# Mutating a nanobody against a Cellulophaga HPt domain

The target is an HPt domain-containing protein from Cellulophaga.

Target sequence: MEQPNLNYVNTLADGNQEFLNEFIAIIKKEFPGEVQTYSTGVNTKDHIATADIVHKLKHKFNILGLEKAYGLAVTYEDELREGNFKLDSEFKQILDKITSYLKTI

Starting nanobody, numbered sequentially rather than by an antibody scheme: EVQLQESGGGLVQAGGSLRLSCAASGSSISGYDMGWYRQAPGKQREVVAVITSEGDTVYVDSVKGRFTISRDNAKNTVYLQMNSLKPEDTAVYYCNVLRSGGRYVTEWGKGTLVTVSS

Predicted complex (target, then binder):
């Protein structure tokens, strides 16, 4: 089971701790609103809006080193554009894992 | 494979401005996070600014409020607008791009030299 991590962001920061902390702060600031947008899209069955926010969220999966989650998000985004919400439960589990991780950093 | 070319460096007096460009060829930079880095004489290379594929920006403290990173995916180019330049900004400036897994896409090039005179 893969775990969220900061290896990608550390490479962007090139060893600069204050830069890394700023990047983490941006992720923490944006992620809750993106999760809320996802929830709204699912609850209103707006499959296009849901696909659009999944597109944004998968980039944060990549930033947090979640390669398998990124792959699932690519598939899910395509399915959502066709109106298929089948991967919602798995996607929500990934969002919960990230939410919990962000509290520890 | 993405090829990157830095340009726009030069000699400028303190308080002046320069705009650096990072022109990409070979592949689109759409979907990649991009960064500007610099190396002053006798110092290690350091991050200056990053812009994500979604447009979020992060800056090192010493340049906040003075430097702006931006991207133009249609022109396949990333910019660094440098205002209120100081002698301590003197360095060779480099750009690079990250791929999935946290590795730089290209080897570090020659960069573009910025010299800020007092």
């Amino acid at each position: 089971m893969e775990q969220p991590n900061l290896n990608y962001v550390n490479t962007l920061a090139d060893g600069n701790q204050e830069f890394l902390n700023e990047f983490i702060a941006i992720i923490k600031k944006e992620f809750p609103g993106e999760v809320q947008t996802y929830s709204t899209g699912v609850n209103t069955k707006d499959h296009i809006a849901t696909a659009d926010i999944v597109h944004k969220l998968k980039h944060k999966f990549n930033i947090l080193g979640l390669e398998k989650a990124y792959g699932l998000a690519v598939t899910y985004e395509d399915e959502l554009r066709e109106g298929n919400f089948k991967l919602d439960s798995e996607f929500k589990q990934i969002l919960d894992k990230i939410t919990s991780y962000l509290k520890t950093i | 494979e993405v090829q990157l070319q830095e340009s726009g460096g030069g000699l400028v007096q303190a308080g002046g401005s320069l705009r650096l460009s990072c022109a990409a060829s070979g592949s689109s930079i759409s979907g990649y996070d991009m960064g500007w880095y610099r190396q002053a004489p006798g110092k290690q290379r350091e991050v200056v600014a990053v812009i994500t594929s979604e447009g979020d920006t992060v800056y090192v403290d010493s340049v906040k409020g003075r430097f702006t990173i931006s991207r133009d995916n249609a022109k396949n180019t990333v910019y660094l607008q440098m205002n209120s330049l100081k002698p301590e900004d003197t360095a060779v400036y480099y750009c690079n791009v990250l791929r999935s897994g946290g590795r730089y896409v290209t080897e570090w090039g020659k960069g573009t030299l910025v010299t800020v005179s007092s």

Every structure and binding outcome here is a computational prediction, not a measurement.

## Round 1

Q: In the binder's CDR2, Thr52 touches target Phe23 and His59, and Asp56 touches target Ile26. In CDR3, Leu98 lies against target Tyr8, Thr11 and Leu12, while Gly101 grazes the surface. Should Thr52Asn, Asp56Glu, Leu98Lys and Gly101Phe together be considered a predicted gain of binding?

A: No, predicted binding drops sharply. Lys98 keeps leucine's partners and Phe101 reaches target Asn62, Glu67 and Tyr70, but Asn52 and Glu56 make no lasting contact. Hydrogen bonds to target His59 also vanish, so a loosened CDR2 may be responsible.

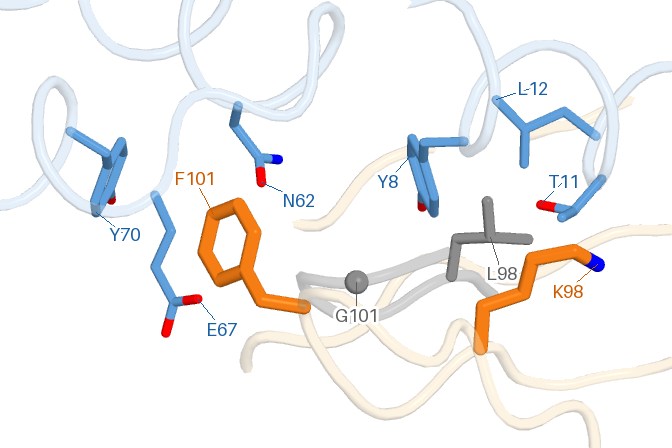
Gly101Phe and Leu98Lys near target Tyr8, Leu12, Asn62 and Glu67, with old side chains gray, new ones orange and target residues blue. Only one of the repeated predictions is pictured each time, with dashes for its possible hydrogen bonds; the text follows the consensus of the predictions, so the two can differ.

## Round 2

Q: Asp33, in the binder's CDR1, hydrogen-bonds to target Tyr8 and His59. Would swapping the incumbent, our best design so far, for the Asp33Thr variant improve the hit?

A: No, it is a predicted setback. Threonine keeps the Tyr8 bond and touches target Leu12, but the His59 bond goes, as does a salt bridge from binder Arg45 to target Asp14. Those polar losses probably outweigh the added packing.

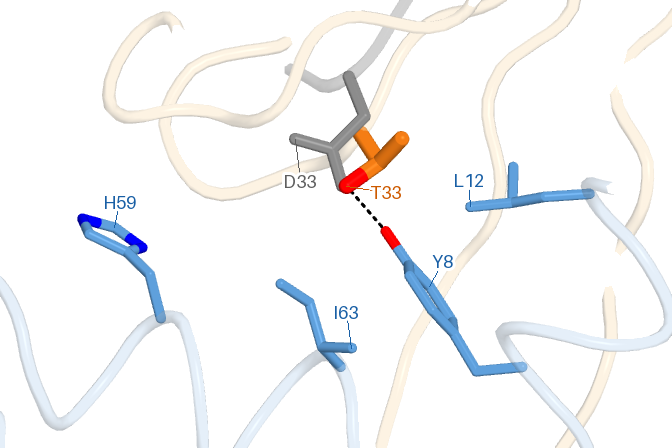
Asp33Thr with target Tyr8, Leu12 and His59.

## Round 3

Q: In the binder's CDR2, Val58 rests on target Phe19, Glu22 and Phe23, while Tyr59 only brushes Phe19. What happens to predicted affinity when Val58Trp and Tyr59Val are introduced?

A: It falls steeply, and the variant cannot be placed reliably on the target. Tryptophan may be too bulky for valine's site, though either mutation could contribute.

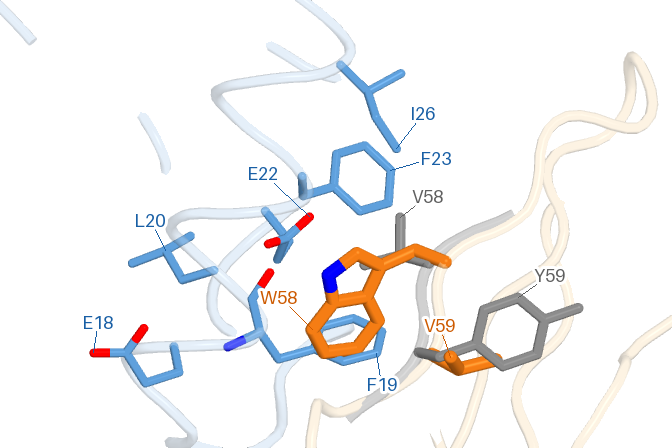
Val58Trp and Tyr59Val, overlaid on the incumbent's pose, near target Phe19, Glu22 and Phe23.

## Round 4

Q: Binder Tyr32 has no stable partner, Thr52 and Glu54 touch target His59, and Val58 covers the target's Phe19 and Phe23. Do Tyr32Leu, Thr52Ser, Glu54Asp and Val58Ile weaken predicted binding?

A: Yes, greatly, and no dependable complex emerges. Each swap looks modest, but three fall in CDR2, which may need a precise fit.

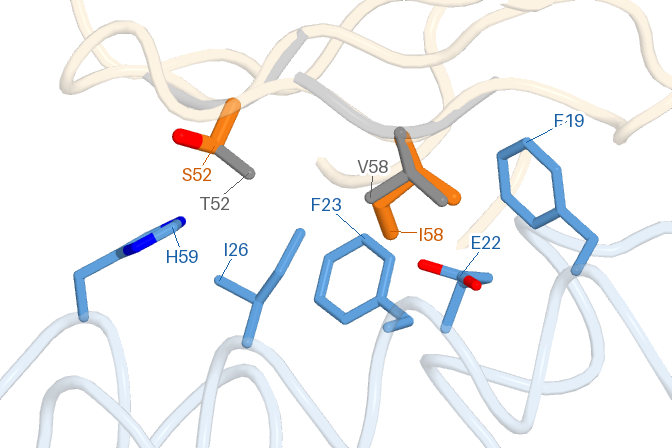
Val58Ile and Thr52Ser, overlaid on the incumbent's pose, near target Phe19, Phe23 and His59.

## Round 5

Q: The binder's Val50, at the start of CDR2, nestles against target Leu12 and Phe19. Should Val50Pro be considered a gain-of-binding variant?

A: No, it loses much of its predicted binding, and its placement becomes uncertain. Proline lacks a backbone NH and may distort the strand that faces this hydrophobic patch.

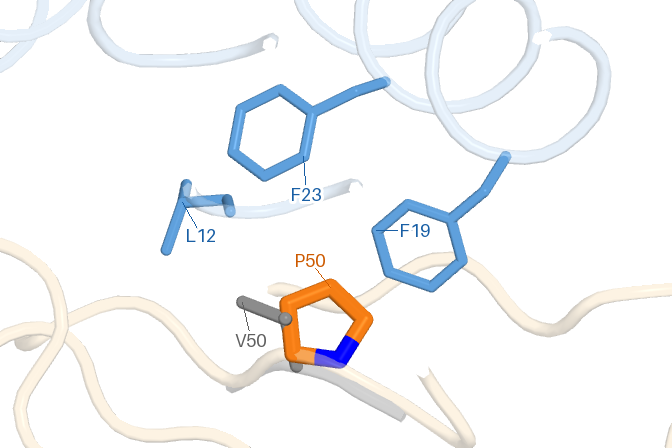
Val50Pro, overlaid on the incumbent's pose, near target Leu12, Phe19 and Phe23.

## Round 6

Q: Binder Val50 meets target Leu12 and Phe19, while Asp56 touches target Ile26 close to the like-charged Glu30. Would replacing the incumbent with the Val50Leu, Asp56Lys variant be an improvement?

A: No, a large setback is predicted. Leu50 trades Leu12 for target Phe23, and Lys56 still touches Ile26 but forms no salt bridge. The binder shifts, and its Asp33 loses both hydrogen bonds. The longer leucine may push it out of register.

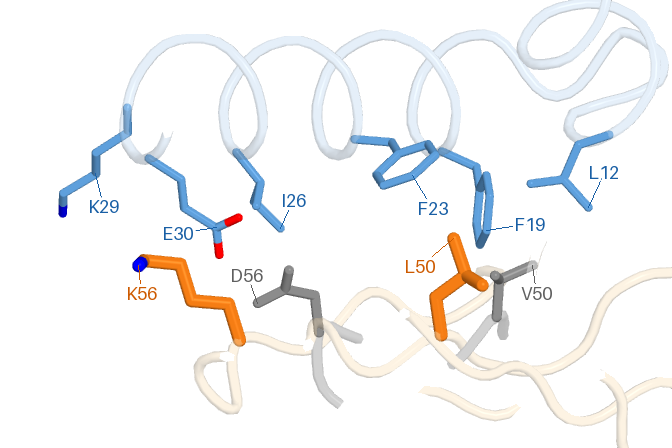
Val50Leu and Asp56Lys with target Phe19, Phe23, Ile26 and Glu30.

## Round 7

Q: Leu98, in the binder's CDR3, lies against target Tyr8, Thr11 and Leu12. What happens to affinity when Leu98Lys is introduced alone?

A: Predicted affinity rises markedly, and this variant becomes the incumbent. Lysine keeps all three partners, presumably through its hydrocarbon stem, and adds a backbone hydrogen bond with Tyr8. Binder Gly102 bonds to target Glu67 and binder Tyr104 meets Tyr8, although binder Ser100 loses a bond to target Asn62. The benefit may come from CDR3 settling better in this pose. Round 1 evidently masked it with other mutations.

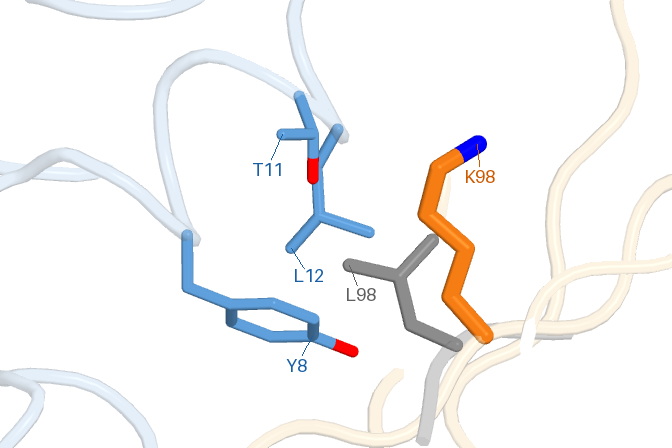
Leu98Lys with target Tyr8, Thr11 and Leu12.

## Round 8

Q: Binder Val58 sits on target Phe19, Glu22 and Phe23. Does Val58Gln weaken binding?

A: Yes, predicted binding collapses, leaving no trustworthy arrangement. A longer, polar side chain probably suits the two aromatic rings poorly. Since the tryptophan and isoleucine variants also fared badly, size may matter as well as hydrophobicity.

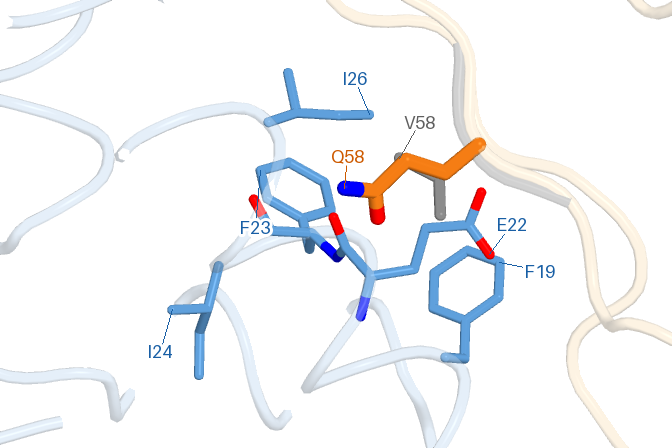
Val58Gln, overlaid on the incumbent's pose, near target Phe19, Glu22 and Phe23.

## Round 9

Q: Binder Asp33 now touches and hydrogen-bonds to target Tyr8. Should Asp33Asn be considered a gain-of-binding variant?

A: No, it is predicted to lose binding. Asparagine drops the charge but makes the same contacts, so they do not explain the loss.

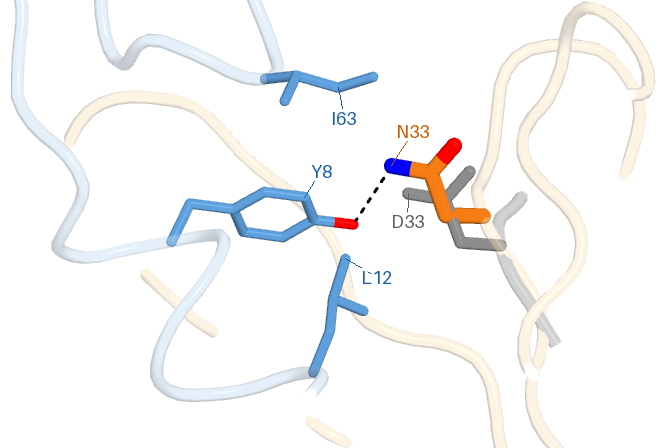
Asp33Asn with target Tyr8, Leu12 and Ile63.

## Round 10

Q: Binder Asp33 and Tyr104 contact target Tyr8, Val50 meets target Leu12 and Phe19, and Asp56 lies near target Glu30. Would a variant with Asp33Gly, Val50Thr, Asp56His and Tyr104Lys improve on the incumbent?

A: No, it is a major predicted setback. Thr50 bonds to the Leu12 backbone and His56 to Glu30, but Gly33 keeps only a backbone bond with Tyr8, and Lys104 disengages. The binder's Arg45 salt bridge also breaks. The new hydrogen bonds apparently cannot repay these losses.

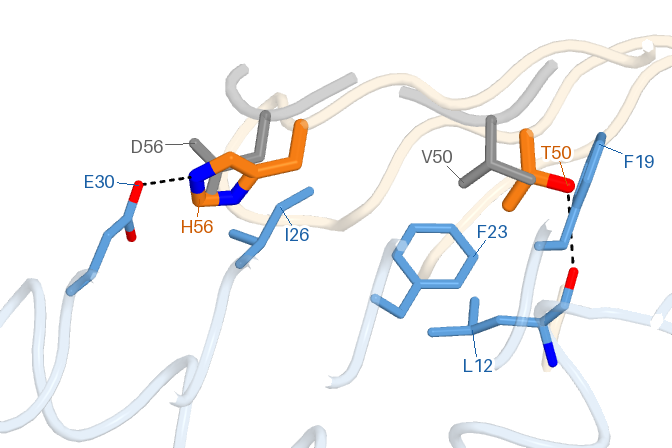
Val50Thr and Asp56His with target Leu12, Phe19, Ile26 and Glu30.

## Round 11

Q: Glu54, in the binder's CDR2, touches and hydrogen-bonds to target His59. What happens to affinity with Glu54Asp?

A: Predicted affinity holds steady, and the incumbent stays. The shorter aspartate still touches His59 but loses the bond, which therefore seems to be worth little.

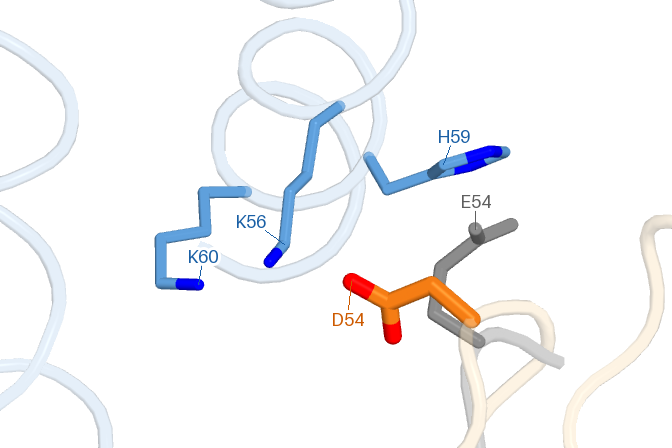
Glu54Asp with target Lys56, His59 and Lys60.

## Round 12

Q: In the binder's CDR3, Ser100 touches target Tyr8 and Asn62, bonding to the latter's backbone, while Gly102 bonds through its own backbone to target Glu67. Do Ser100Pro and Gly102Ala weaken binding?

A: No, they strengthen it in the prediction, and both are carried forward. Pro100 still rests against Tyr8 and Asn62, while Ala102 hardly reaches Glu67. Both hydrogen bonds disappear, as does the one from binder Lys98. The contacts do not account for the gain, but proline and alanine restrict the backbone, and a stiffer loop may cost less to bind.

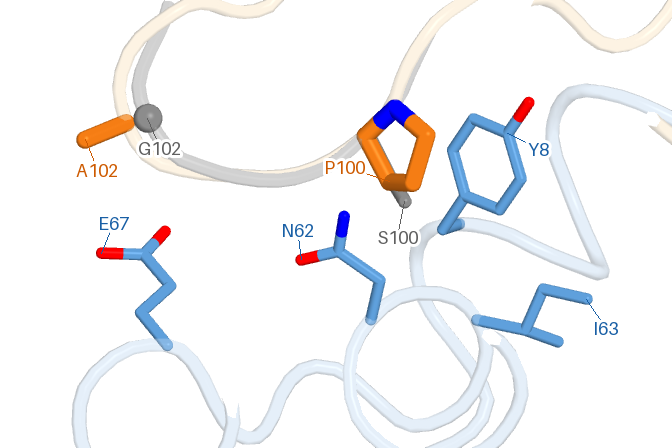
Ser100Pro and Gly102Ala with target Tyr8, Asn62 and Glu67.

## Round 13

Q: In the binder's CDR1, Tyr32 and Met34 have no stable partners and Asp33 bonds to target Tyr8. Binder Lys98 lies along target Tyr8, Thr11 and Leu12. Should Tyr32Leu, Asp33Tyr, Met34Leu and Lys98Leu together be considered a gain of binding?

A: Yes, a gain is predicted, and all four enter the incumbent. The binder shifts, giving up its Arg45 salt bridge. Tyr33 contacts target Phe23, His59 and Ile63 and hydrogen-bonds to target Lys60. Leu98 meets target Tyr8, Leu12, Phe23 and Ile63, Leu32 touches His59, and Leu34 stays out of contact.

Fuller coverage of the hydrophobic face is a likely reason, though no single mutation can claim the credit. The best residue at position 98 appears to depend on its surroundings.

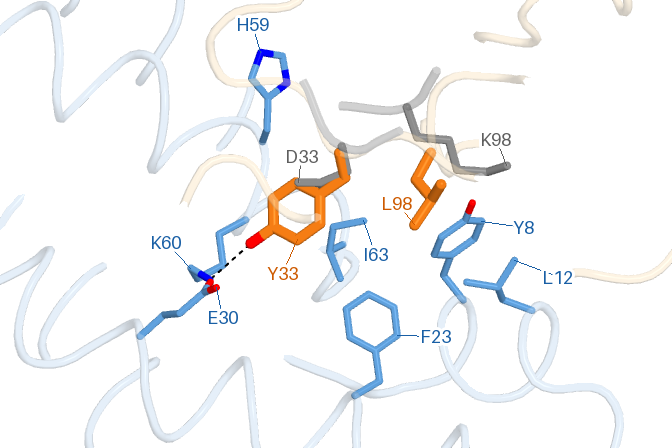
Asp33Tyr and Lys98Leu, with the old binder overlaid on the new pose, near target Tyr8, Phe23, Lys60 and Ile63.

## Round 14

Q: Binder Tyr59 only skims target Phe19 and Glu22. Would swapping the incumbent for the Tyr59His variant improve the hit?

A: No, it is predicted to be a lateral change, and the incumbent remains. Histidine is just as peripheral, which probably explains the indifference.

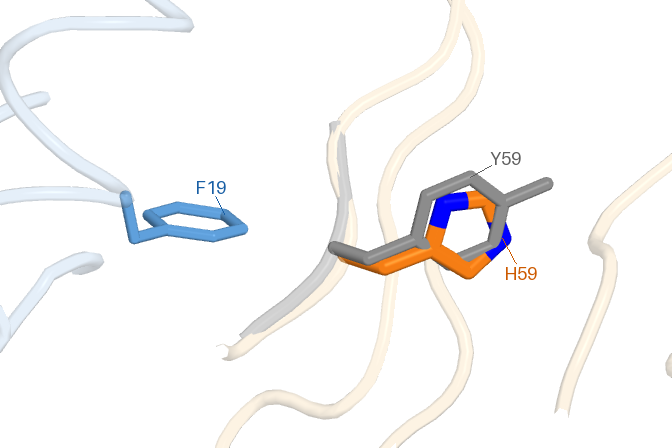
Tyr59His with target Phe19.

## Round 15

Q: Binder Tyr33 contacts target Phe23, His59, Lys60 and Ile63, and Glu54 now forms a salt bridge with target Lys56. Binder Gly31 grazes the surface, and Ala102 has no steady partner. What happens to affinity with Gly31Leu, Tyr33Ser, Glu54Ser and Ala102Tyr?

A: Predicted affinity falls sharply. Ser33 turns to target Tyr8 and Leu12, Ser54 touches His59, and Leu31 and Tyr102 add little. Binder Leu32 loses His59, and Leu98 loses Ile63. Removing the well-connected ring at position 33 is the leading suspect, though it is not tested alone.

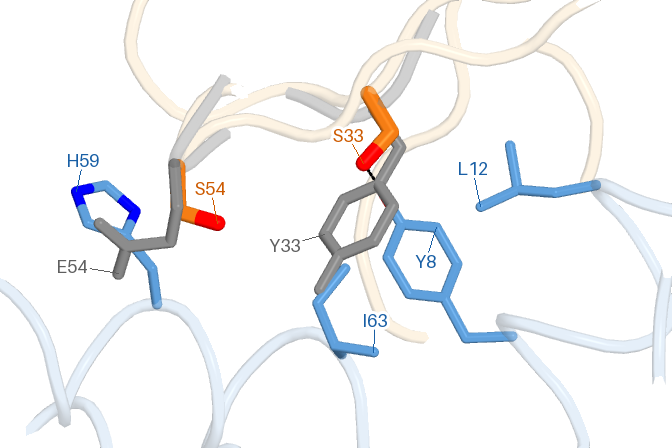
Tyr33Ser and Glu54Ser, with the old binder overlaid on the new pose, near target Tyr8, Leu12 and His59.

## Round 16

Q: Binder Glu54 and Asp56 form salt bridges with target Lys56 and Lys29, respectively, but also lie near target Glu34 and Glu30. Do Glu54Ser and Asp56Asn weaken binding?

A: No, predicted binding looks unaffected, and the incumbent is kept. Ser54 makes only glancing contact, while Asn56 touches target Ile26 and hydrogen-bonds to Glu30. Lost attraction and relieved repulsion may roughly cancel.

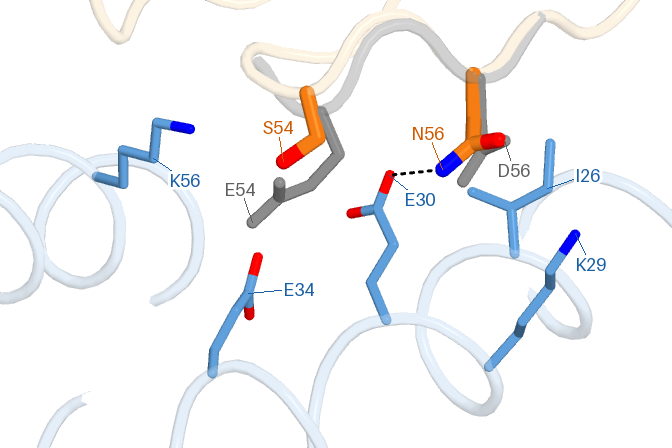
Asp56Asn and Glu54Ser with target Lys29, Glu30, Glu34 and Lys56.

## Round 17

Q: Binder Glu54 sits among target Glu30, Glu34 and Lys56, and Pro100 lies against target Tyr8, Asn62 and Ile63. Should the Glu54Gly, Pro100Tyr variant be considered a gain of binding?

A: No, the prediction is neutral, so neither is adopted. Gly54 leaves the interface. Tyr100 gives up Ile63 but reaches target Gly65 and Glu67 and makes a backbone bond with Asn62. Both positions seem tolerant, although opposing effects could be cancelling.

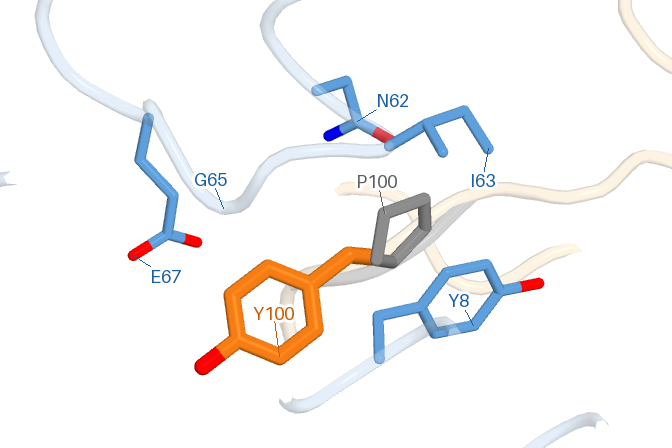
Pro100Tyr with target Tyr8, Asn62, Gly65 and Glu67.

## Round 18

Q: Binder Val50 touches target Phe19, while Asp56 contacts target Ile26, Lys29 and Glu30. Would the Val50Glu, Asp56Arg variant improve on the incumbent?

A: No, the predicted setback is severe, with no reliable docking. Burying a carboxylate against phenylalanine is probably costly, and arginine may also be repelled by Lys29.

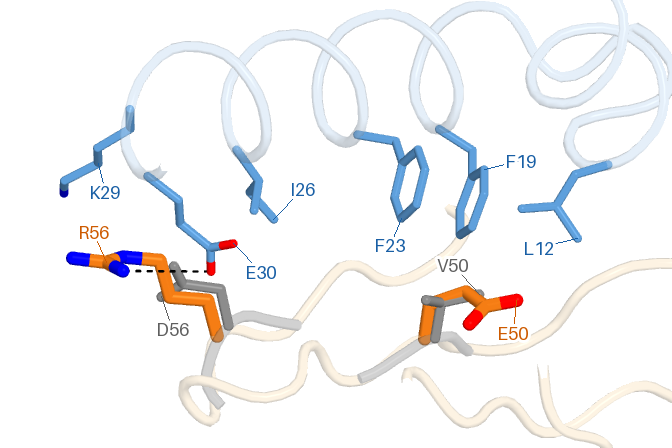
Asp56Arg and Val50Glu near target Phe19, Ile26, Lys29 and Glu30.

## Round 19

Q: Binder Thr52 hydrogen-bonds to target Glu30, and Val58 contacts target Phe19, Glu22, Phe23 and Ile26. Binder Pro100 meets target Tyr8, Asn62 and Ile63, and Gly101 brushes target Glu67. What happens to affinity with Thr52Asn, Val58Phe, Pro100Trp and Gly101Arg?

A: Predicted affinity plunges, and the binder finds no convincing position. Crowding at position 58 would fit the earlier results, but the other three mutations cannot be cleared.

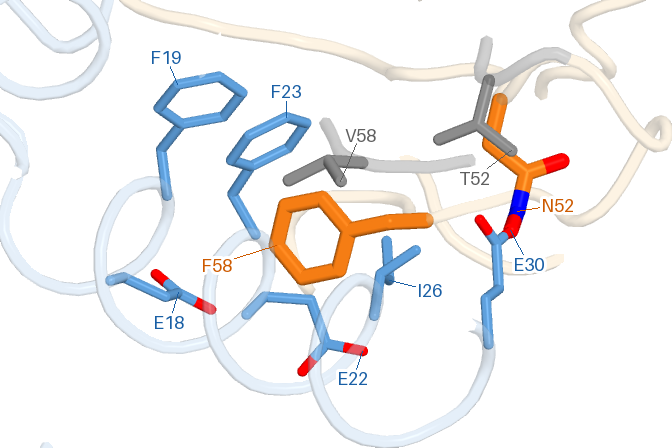
Val58Phe and Thr52Asn near target Phe19, Phe23, Ile26 and Glu30.

## What this target wants

The best design comes from round 13. It differs from the start by Tyr32Leu, Asp33Tyr, Met34Leu, Ser100Pro and Gly102Ala, and is predicted to bind far better, with a confidently modelled interface.

Final sequence: EVQLQESGGGLVQAGGSLRLSCAASGSSISGLYLGWYRQAPGKQREVVAVITSEGDTVYVDSVKGRFTISRDNAKNTVYLQMNSLKPEDTAVYYCNVLRPGARYVTEWGKGTLVTVSS

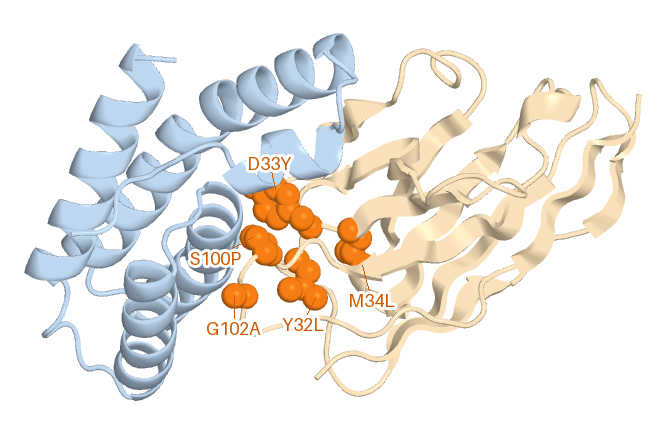
The final complex, with the target pale blue, the binder pale orange and side chains that differ from the start as orange spheres.

The predictions favor covering the target's helical face at Tyr8, Leu12, Phe19, Phe23, Ile26 and Ile63 with well-fitted hydrophobic side chains. On the binder, that means compact valines at 50 and 58, backed by framework Tyr37 and Val47. In the final pose, it also means leucine at 98 and, at 33, a tyrosine that both packs and bonds to target Lys60. Proline at 100 with alanine at 102 suits CDR3, possibly by stiffening it.

The binder's edges look more forgiving. Position 54 accepts several residues, 59 accepts histidine, and the salt bridges from 54 and 56 appear dispensable.

The predictions argue against proline at binder position 50 and glutamine at 58. Every other variant that changes Val50, Val58 or Thr52, or shrinks Tyr33, also fares badly, though always alongside other mutations. Extra hydrogen bonds alone are a poor guide to predicted binding here.